The starting design was a 74-residue minibinder set against a FAS1-like dehydratase domain-containing protein from Thermogemmatispora. Its fourth strand lay along an exposed target strand, with binder I43, I45 and I47 making backbone hydrogen bonds to target Y77, L75 and V73. Beside this pairing, the binder's first helix covered a largely hydrophobic surface that included target F23, L27, I43, F47 and F48.

Target sequence: MDLSTIELPDVTFTVEQVKAAEFASALDTQLATEADGAALVPIGMVFFVLCRDSATIFERLGVRWDRALFGGVRLEYTRQVRAGEQLVARSRFLSYRERPSAEGRLGILELETCYSASDGQLVLREVSTLIARGGLELS

Starting binder sequence: SRAVLEKDEENNEATLRISVDDDDGDEYVVLEVIATKLDNGTIIIEINFFDEKGDFPFFEAADMIDEGLEWLQQ

Modelled complex:
């Protein structure tokens, strides 16, 4: 399997203000706002609304659940996400490497996802580290 | 579980570590979050998982991340 042949379709998503407010309420606070009154999505919502679905990525790679690990994520905000705005997430694989481990080899994959607003402004860049025990079957 | 927020003014960096005790009473880190503010105002957040079962209080982590970010933006 060649990583360049794996289709990662664009995903459109929106963080609804009700969901962001529920998250803020769980932290005993209220949503921050910009000067024009637009509500901002709390940065701490990272695993509920902003990370690309790693389960779907592992499925497209043919990696079984018992071999799939999530290693981490790096998030780079150019600005906070506004509640209610529509973002388009575009993903690509950055790298793949293998490392030895006590149980064989580990495949270590980096996936970049860029989240852009409707006007094309980059809002958030996400780089996830995905780990496949036993590695990937690549050509 | 224990949550520690460290603030490094020299590097404009806040680090949250959440740890648990193993069966022998030794402490180990299960989650690490590092928030850094660059000179151009970009905020970088790195999240590292060290526990495959993920049995940690995510909302508590998010709250402390917000505290660290508030400190970074002073």
């Amino acid at each position: 399997m060649d990583l360049s042949t794996i289709e990662l379709p664009d995903v459109t998503f929106t963080v609804e203000q009700v969901k962001a407010a529920e998250f803020a309420s769980a932290l005993d606070t209220q949503l921050a706002t910009e000067a024009d009154g637009a509500a901002l999505v709390p940065i701490g919502m990272v695993f509920f609304v902003l990370c690309r679905d790693s389960a779907t990525i592992f499925e497209r790679l043919g990696v079984r659940w018992d071999r799939a690990l999530f290693g981490g994520v790096r998030l780079e905000y150019t600005r906070q996400v506004r509640a209610g705005e529509q973002l388009v997430a575009r993903s690509r694989f950055l790298s793949y490497r293998e490392r030895p481990s006590a149980e064989g080899r580990l495949g270590i994959l980096e996936l970049e996802t860029c989240y852009s607003a409707s006007d094309g402004q980059l809002v958030l860049r996400e780089v996830s580290t995905l780990i496949a025990r036993g590695g990937l079957e690549l050509s | 579980s224990r949550a520690v927020l460290e603030k490094d003014e020299e590097n404009n960096e806040a680090t949250l570590r959440i740890s648990v005790d193993d069966d022998d009473g030794d402490e180990y880190v299960v989650l690490e979050v590092i928030a850094t503010k660059l000179d151009n105002g970009t905020i970088i957040i790195e999240i590292n998982f060290f526990d495959e079962k993920g049995d940690f209080p995510f909302f508590e982590a998010a709250d402390m991340i917000d505290e660290g970010l508030e400190w970074l933006q002073q």

All structures and binding changes here came from a computational model, and none was measured. Each mutant was built on, and compared with, the best design so far, called the reference. Substitutions always refer to the binder.

## Mutant 1: I43A, E46K, N48Y, F58Y

In the strand, binder I43 paired with target Y77, while E46 and N48 only grazed the target. Binder F58, in the helix, rested against target V46, F47 and F48. Introducing these substitutions was predicted to lower binding sharply. No reliable bound structure emerged, so the cause was unclear, though a lysine near target R74 and a hydroxyl in a hydrophobic patch were both plausible liabilities.

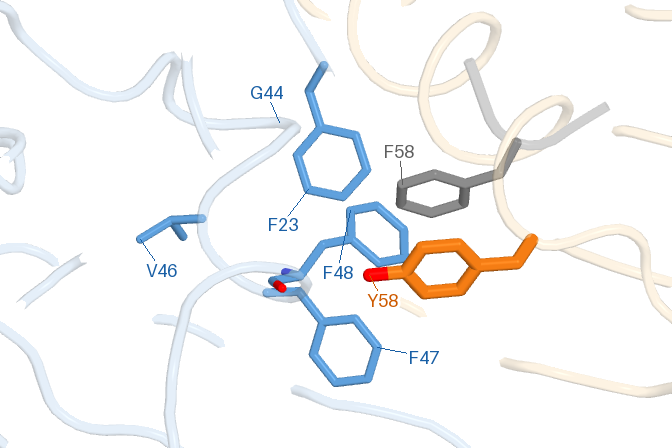
Binder F58Y near target V46, F47 and F48, with the old side chain gray, the new one orange and target residues blue. Only one of the repeated predictions is pictured each time, with dashes for its possible hydrogen bonds; the discussion ignores those that don't recur across predictions.

## Mutant 2: I45E, N48Y, F49M, D66L

Binder I45 lay against target I43, and F49 against target F47 and F70; N48 and D66 made only glancing contact. From what the model said, this set likely diminished binding. Its placement was uncertain, but I45E would have put a charge against a hydrophobic neighbour, where shedding water is costly.

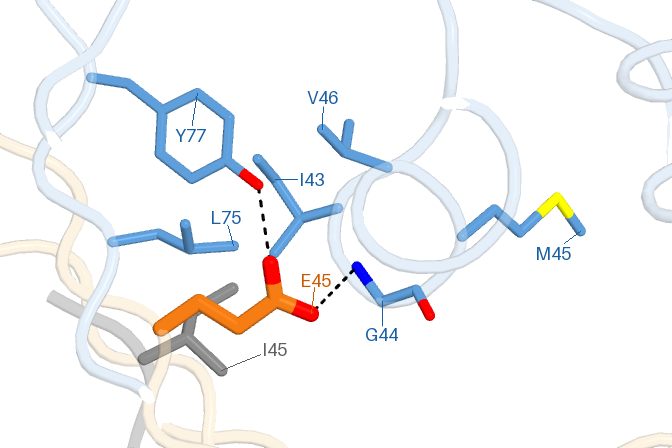
Binder I45E near target I43, L75 and Y77.

## Mutant 3: E46I, I47L, E52D, F59L

Binder E46 skimmed target V73 and R74, and I47 sat against target F47 and V73. In the binder's loop, E52 touched target L69, while helix residue F59 touched target A26. Carrying these substitutions, the binder was probably about as strong as the reference, and they were not kept. Binder L47 preserved the isoleucine's contacts and I46 leaned on target R74, but D52 and L59 largely let go. Binder I65 picked up target F47, so small gains and losses may have cancelled.

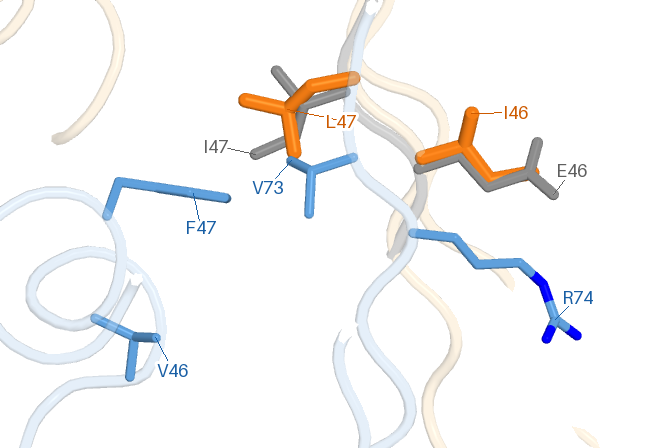
Binder I47L and E46I beside target F47, V73 and R74.

## Mutant 4: I44E, E46N, L69I

Binder I44 lay across target R74 and E76, with E46 close by, and binder L69 touched target I43 from the helix. This mutant was predicted to bind far less tightly than the reference. The model could not place it with confidence. One possibility was that E44 gave up a good strand-forming side chain while bringing a negative charge near target E76.

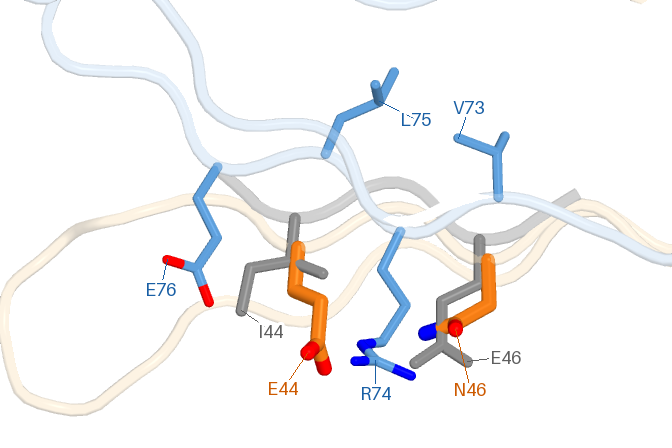
Binder I44E and E46N near target R74 and E76.

## Mutant 5: I43V, D63E

Binder I43 met target Y77 through its backbone, and D63 rested on target L27. Predicted binding after these conservative substitutions was essentially unchanged, and the reference stayed. Binder V43 kept the hydrogen bond, as expected of a main-chain interaction. Binder E63 loosened from target L27 and F59 left target A26, apparently at little cost.

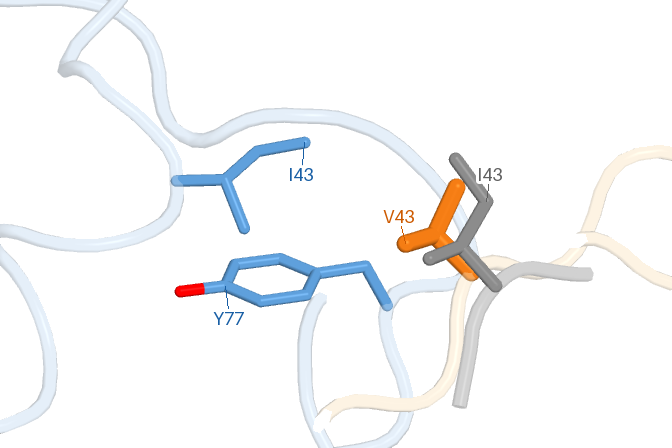
Binder I43V beside target I43 and Y77.

## Mutant 6: E46F, I47N

Binder E46 had little contact, whereas I47 both hydrogen-bonded to target V73 and nestled against target F47. Next to the reference, the mutant was predicted to bind far worse. No dependable complex was obtained. Since leucine had been tolerated at 47, a polar amide in this hydrophobic spot was a reasonable suspect.

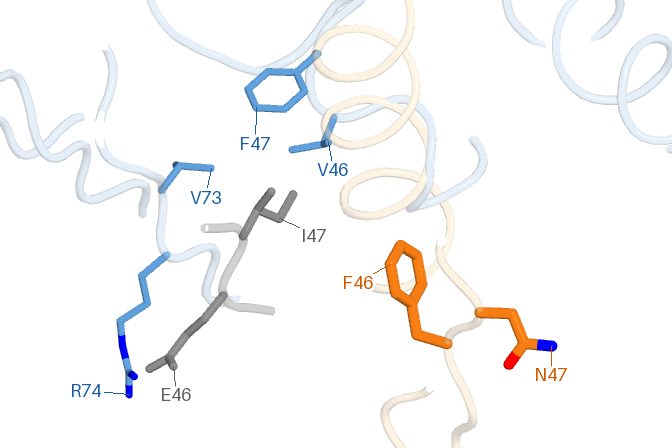
Binder I47N and E46F, laid onto the earlier design's pose, near target F47, V73 and R74.

## Mutant 7: E9P, E46D, L69V

Binder E9 sat in a loop with no lasting target contact, E46 brushed target R74, and binder L69 touched target I43. Introducing the three substitutions was predicted to raise binding, and this mutant became the reference. Binder D46 formed a salt bridge with target R74, V69 still reached target I43, and P9 stayed out of contact. Binder I45 also gained side-chain contact with target L75, and D66 a hydrogen bond to the backbone of target I43. The salt bridge was an attractive explanation, though it was not tested alone.

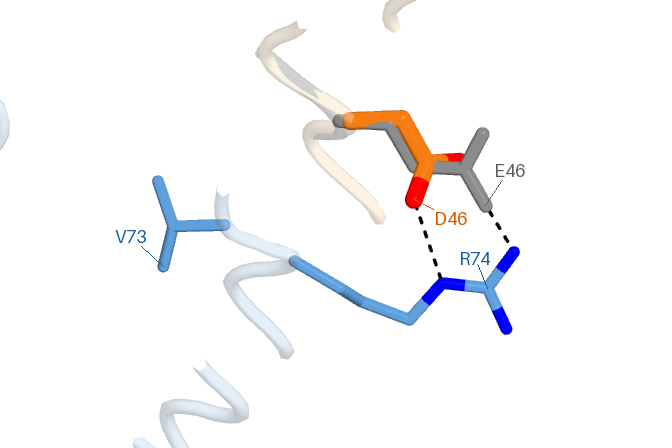
Binder E46D beside target V73 and R74.

## Mutant 8: I47N, A62L

Binder I47 held its place against target F47 and V73, and the small A62 sat against target F23 and G44. According to the model, the pair likely diminished binding greatly. There was no trustworthy pose to inspect. This second large loss involving I47N strengthened the case against it, although leucine might also have crowded position 62.

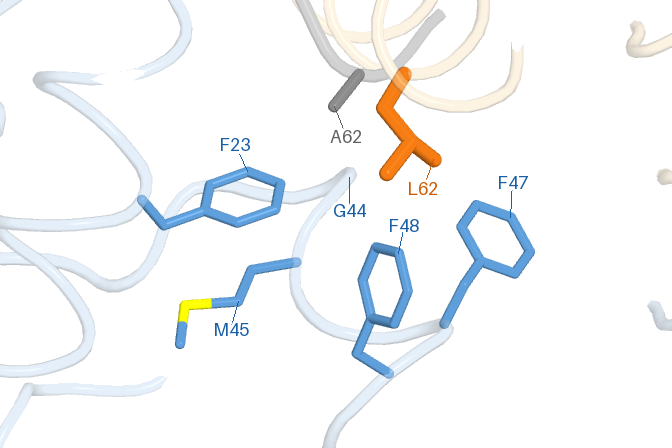
Binder A62L near target F23, G44 and F48.

## Mutant 9: I45K, E52R, F59H

In the reference, binder I45 touched target I43, L75 and Y77, E52 made a salt bridge with target R133, and F59 covered target F23, A26 and L27. With these substitutions, it was probably a much weaker binder. The pose was unresolved, but the chemistry suggested a charge in a hydrophobic site, an arginine facing another arginine, and a more polar ring at 59.

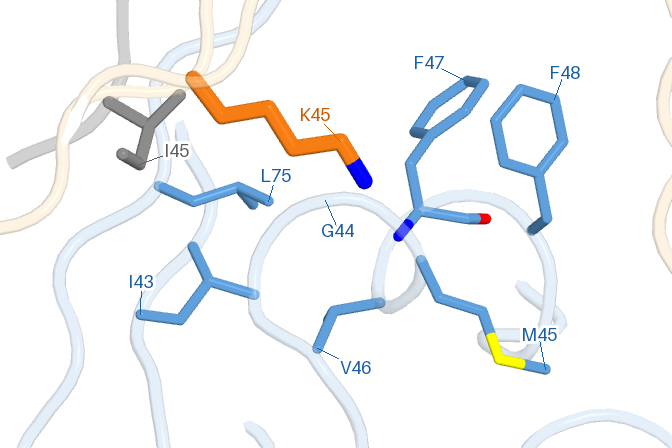
Binder I45K near target I43, F47 and L75.

## Mutant 10: A62M, D63L, I65Q

All three positions lay on the binder's helix, with A62 against target F23 and G44, D63 against target L27, and I65 against target G44. The mutant was predicted to bind far less tightly than the reference. It could not be positioned reliably; added bulk at 62 or polarity at 65 may have kept the helix from seating.

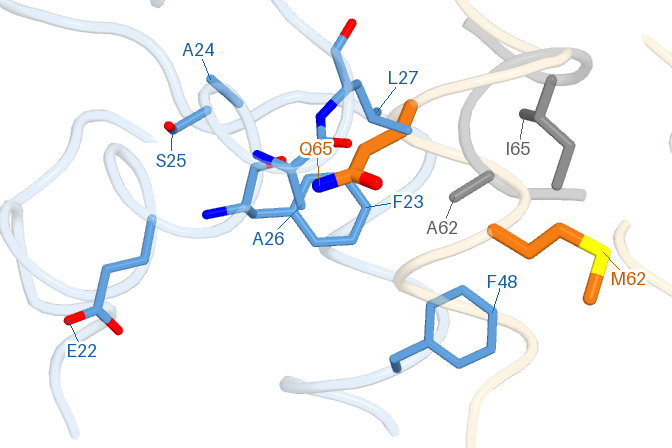
Binder I65Q and A62M, laid onto the earlier design's pose, near target F23, L27 and F48.

## Mutant 11: I45F, D66Y

Binder I45 sat among target I43, L75 and Y77, while D66 hydrogen-bonded to the backbone of target I43 and G44. Computed binding after the two aromatic substitutions was reduced. Binder F45 retained the isoleucine's partners, but Y66 made no lasting contact. Binder F59 and A62 also lost target F23, and D63 lost target L27, suggesting that the helix had shifted without its carboxylate anchor.

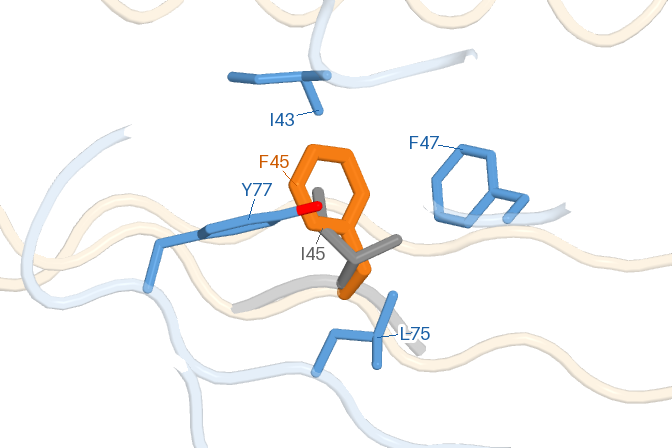
Binder I45F among target I43, F47, L75 and Y77.

## Mutant 12: I44R, F58G

Binder I44 spanned target R74 and E76, and F58 lay against target F48. Next to the reference, this mutant was expected to bind worse. Binder R44 kept both neighbours but brought its positive charge close to target R74. Binder G58 scarcely reached target F48, and I45 lost target Y77. Repulsion and the missing ring could each have contributed.

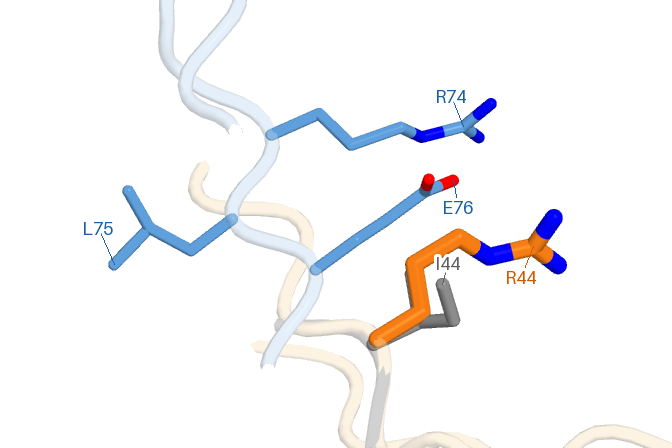
Binder I44R beside target R74 and E76.

## Mutant 13: I43L, F49V, F59I, D66E

Binder I43 paired with target Y77, F49 touched target F47 and F70, F59 covered target F23, A26 and L27, and D66 bonded to the backbone of target I43 and G44. Introducing these substitutions was predicted to raise binding, and all were carried into the new reference.

Binder L43 added side-chain contact with target I43 and Y77. Binder V49 kept target F70 and gained a backbone hydrogen bond to target G71, extending the strand pairing. Binder E66 preserved the aspartate's hydrogen bonds while also lying against target P42, I43 and G44. Binder I59 switched to target F48, and I65 left target G44. The longer pairing and closer fit probably shared the credit.

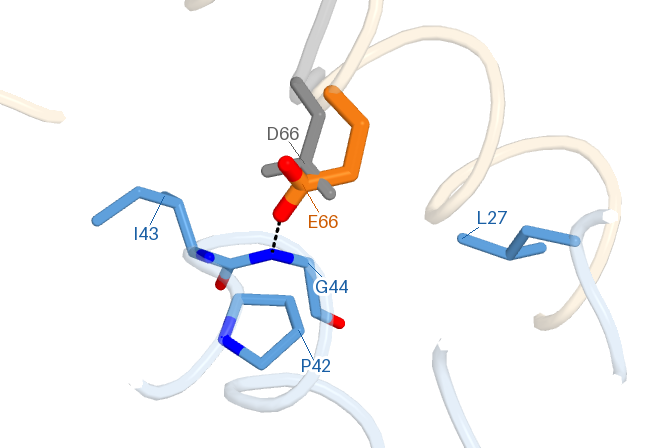
Binder D66E beside target P42, I43 and G44.

## Mutant 14: D46E, I59V, A62L, E66F

Binder D46 formed the salt bridge with target R74, I59 touched target F48, A62 met target F23 and G44, and E66 held the backbone of target I43 and G44. From what the model said, these substitutions likely diminished binding. Binder E46 kept the bridge but lay less snugly, V59 lost contact, and L62 traded target F23 for F48. Binder F66 touched target L27 instead, forfeiting the hydrogen bonds. With binder I45 also losing side-chain contact with target L75 and Y77, the disturbance seemed to reach the strand.

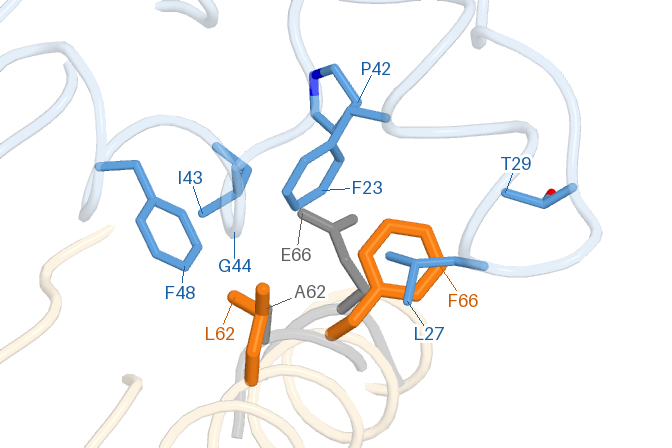
Binder E66F and A62L near target F23, L27, I43, G44 and F48.

## Mutant 15: I44D, D46L

Binder I44 and D46 both rested against target R74, with D46 supplying the salt bridge. Carrying this pair, which moved the acid along the strand, the design was probably a much weaker binder than the reference. Binder D44 did bridge to target R74, but it also sat close to the like-charged target E76. Binder L46 merely touched the arginine, and I59 lost target F48. A salt bridge apparently could not make up for a poorly placed charge.

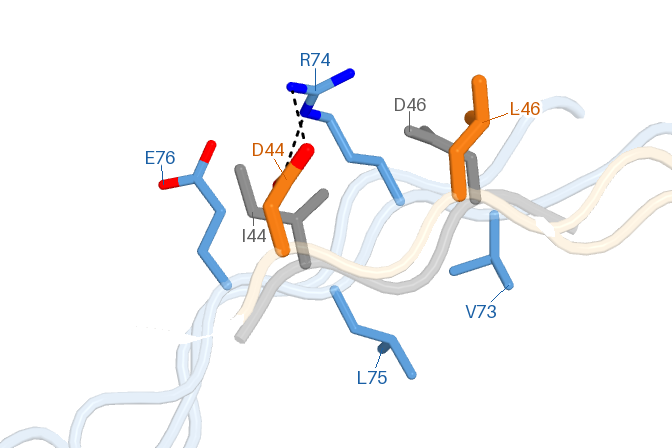
Binder I44D and D46L beside target R74 and E76.

## Mutant 16: F50L, D63P

Binder F50 lay in a loop without persistent target contact, and D63 touched target L27 from the helix. This mutant was predicted to bind more tightly than the reference, and replaced it. Binder L50 remained out of contact, while P63 met target L27 with an uncharged ring. Binder V49 settled against target G71 and E52 gained a backbone hydrogen bond with target R133, whereas I59 lost target F48 and A62 lost target G44. The contacts did not clearly explain the gain, particularly as proline usually strains a helix.

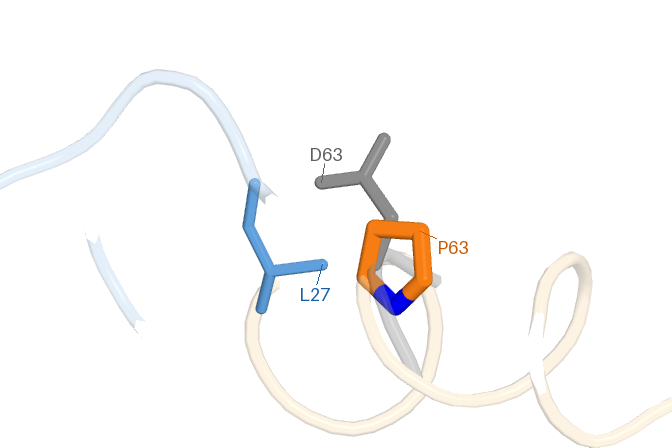
Binder D63P beside target L27.

## What the predictions favored

Mutant 16 was the best design overall, with a confidently modelled interface and far better predicted binding than the start. It carried E9P, I43L, E46D, F49V, F50L, F59I, D63P, D66E and L69V.

Final binder sequence: SRAVLEKDPENNEATLRISVDDDDGDEYVVLEVIATKLDNGTLIIDINVLDEKGDFPFIEAAPMIEEGVEWLQQ

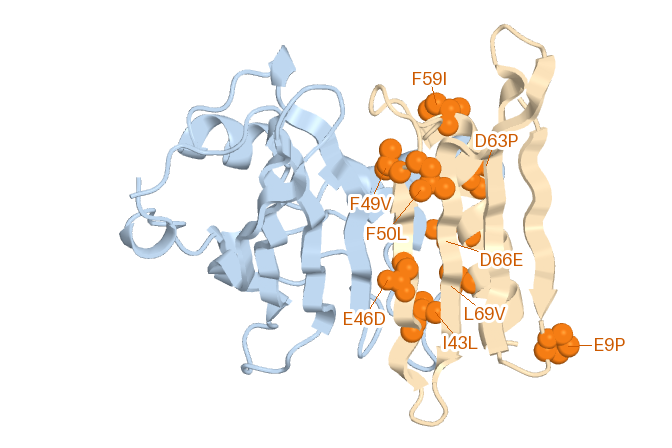
The final complex, with the target pale blue, the binder pale orange and side chains that differ from the start as orange spheres.

Because substitutions always came in groups, the preferences at single positions remained inferences. The predictions favored a binder strand paired through positions 43, 45, 47 and 49 with target Y77, L75, V73 and G71, with aliphatic side chains at each. Facing target R74, they favored isoleucine at binder 44 and aspartate at 46.

On the binder's helix, they favored phenylalanine at 58 against target F47 and F48, a small residue at 62, and nonpolar contact from 63 to target L27 and from 69 to target I43. Position 66 did best with a carboxylate, especially glutamate, that could hydrogen-bond to the backbone of target I43 and G44. The things to avoid, as far as the model could tell, were charge of either sign at binder 44 or 45, asparagine at 47, bulk at 62, and a hydrophobic or aromatic replacement for the acid at 66.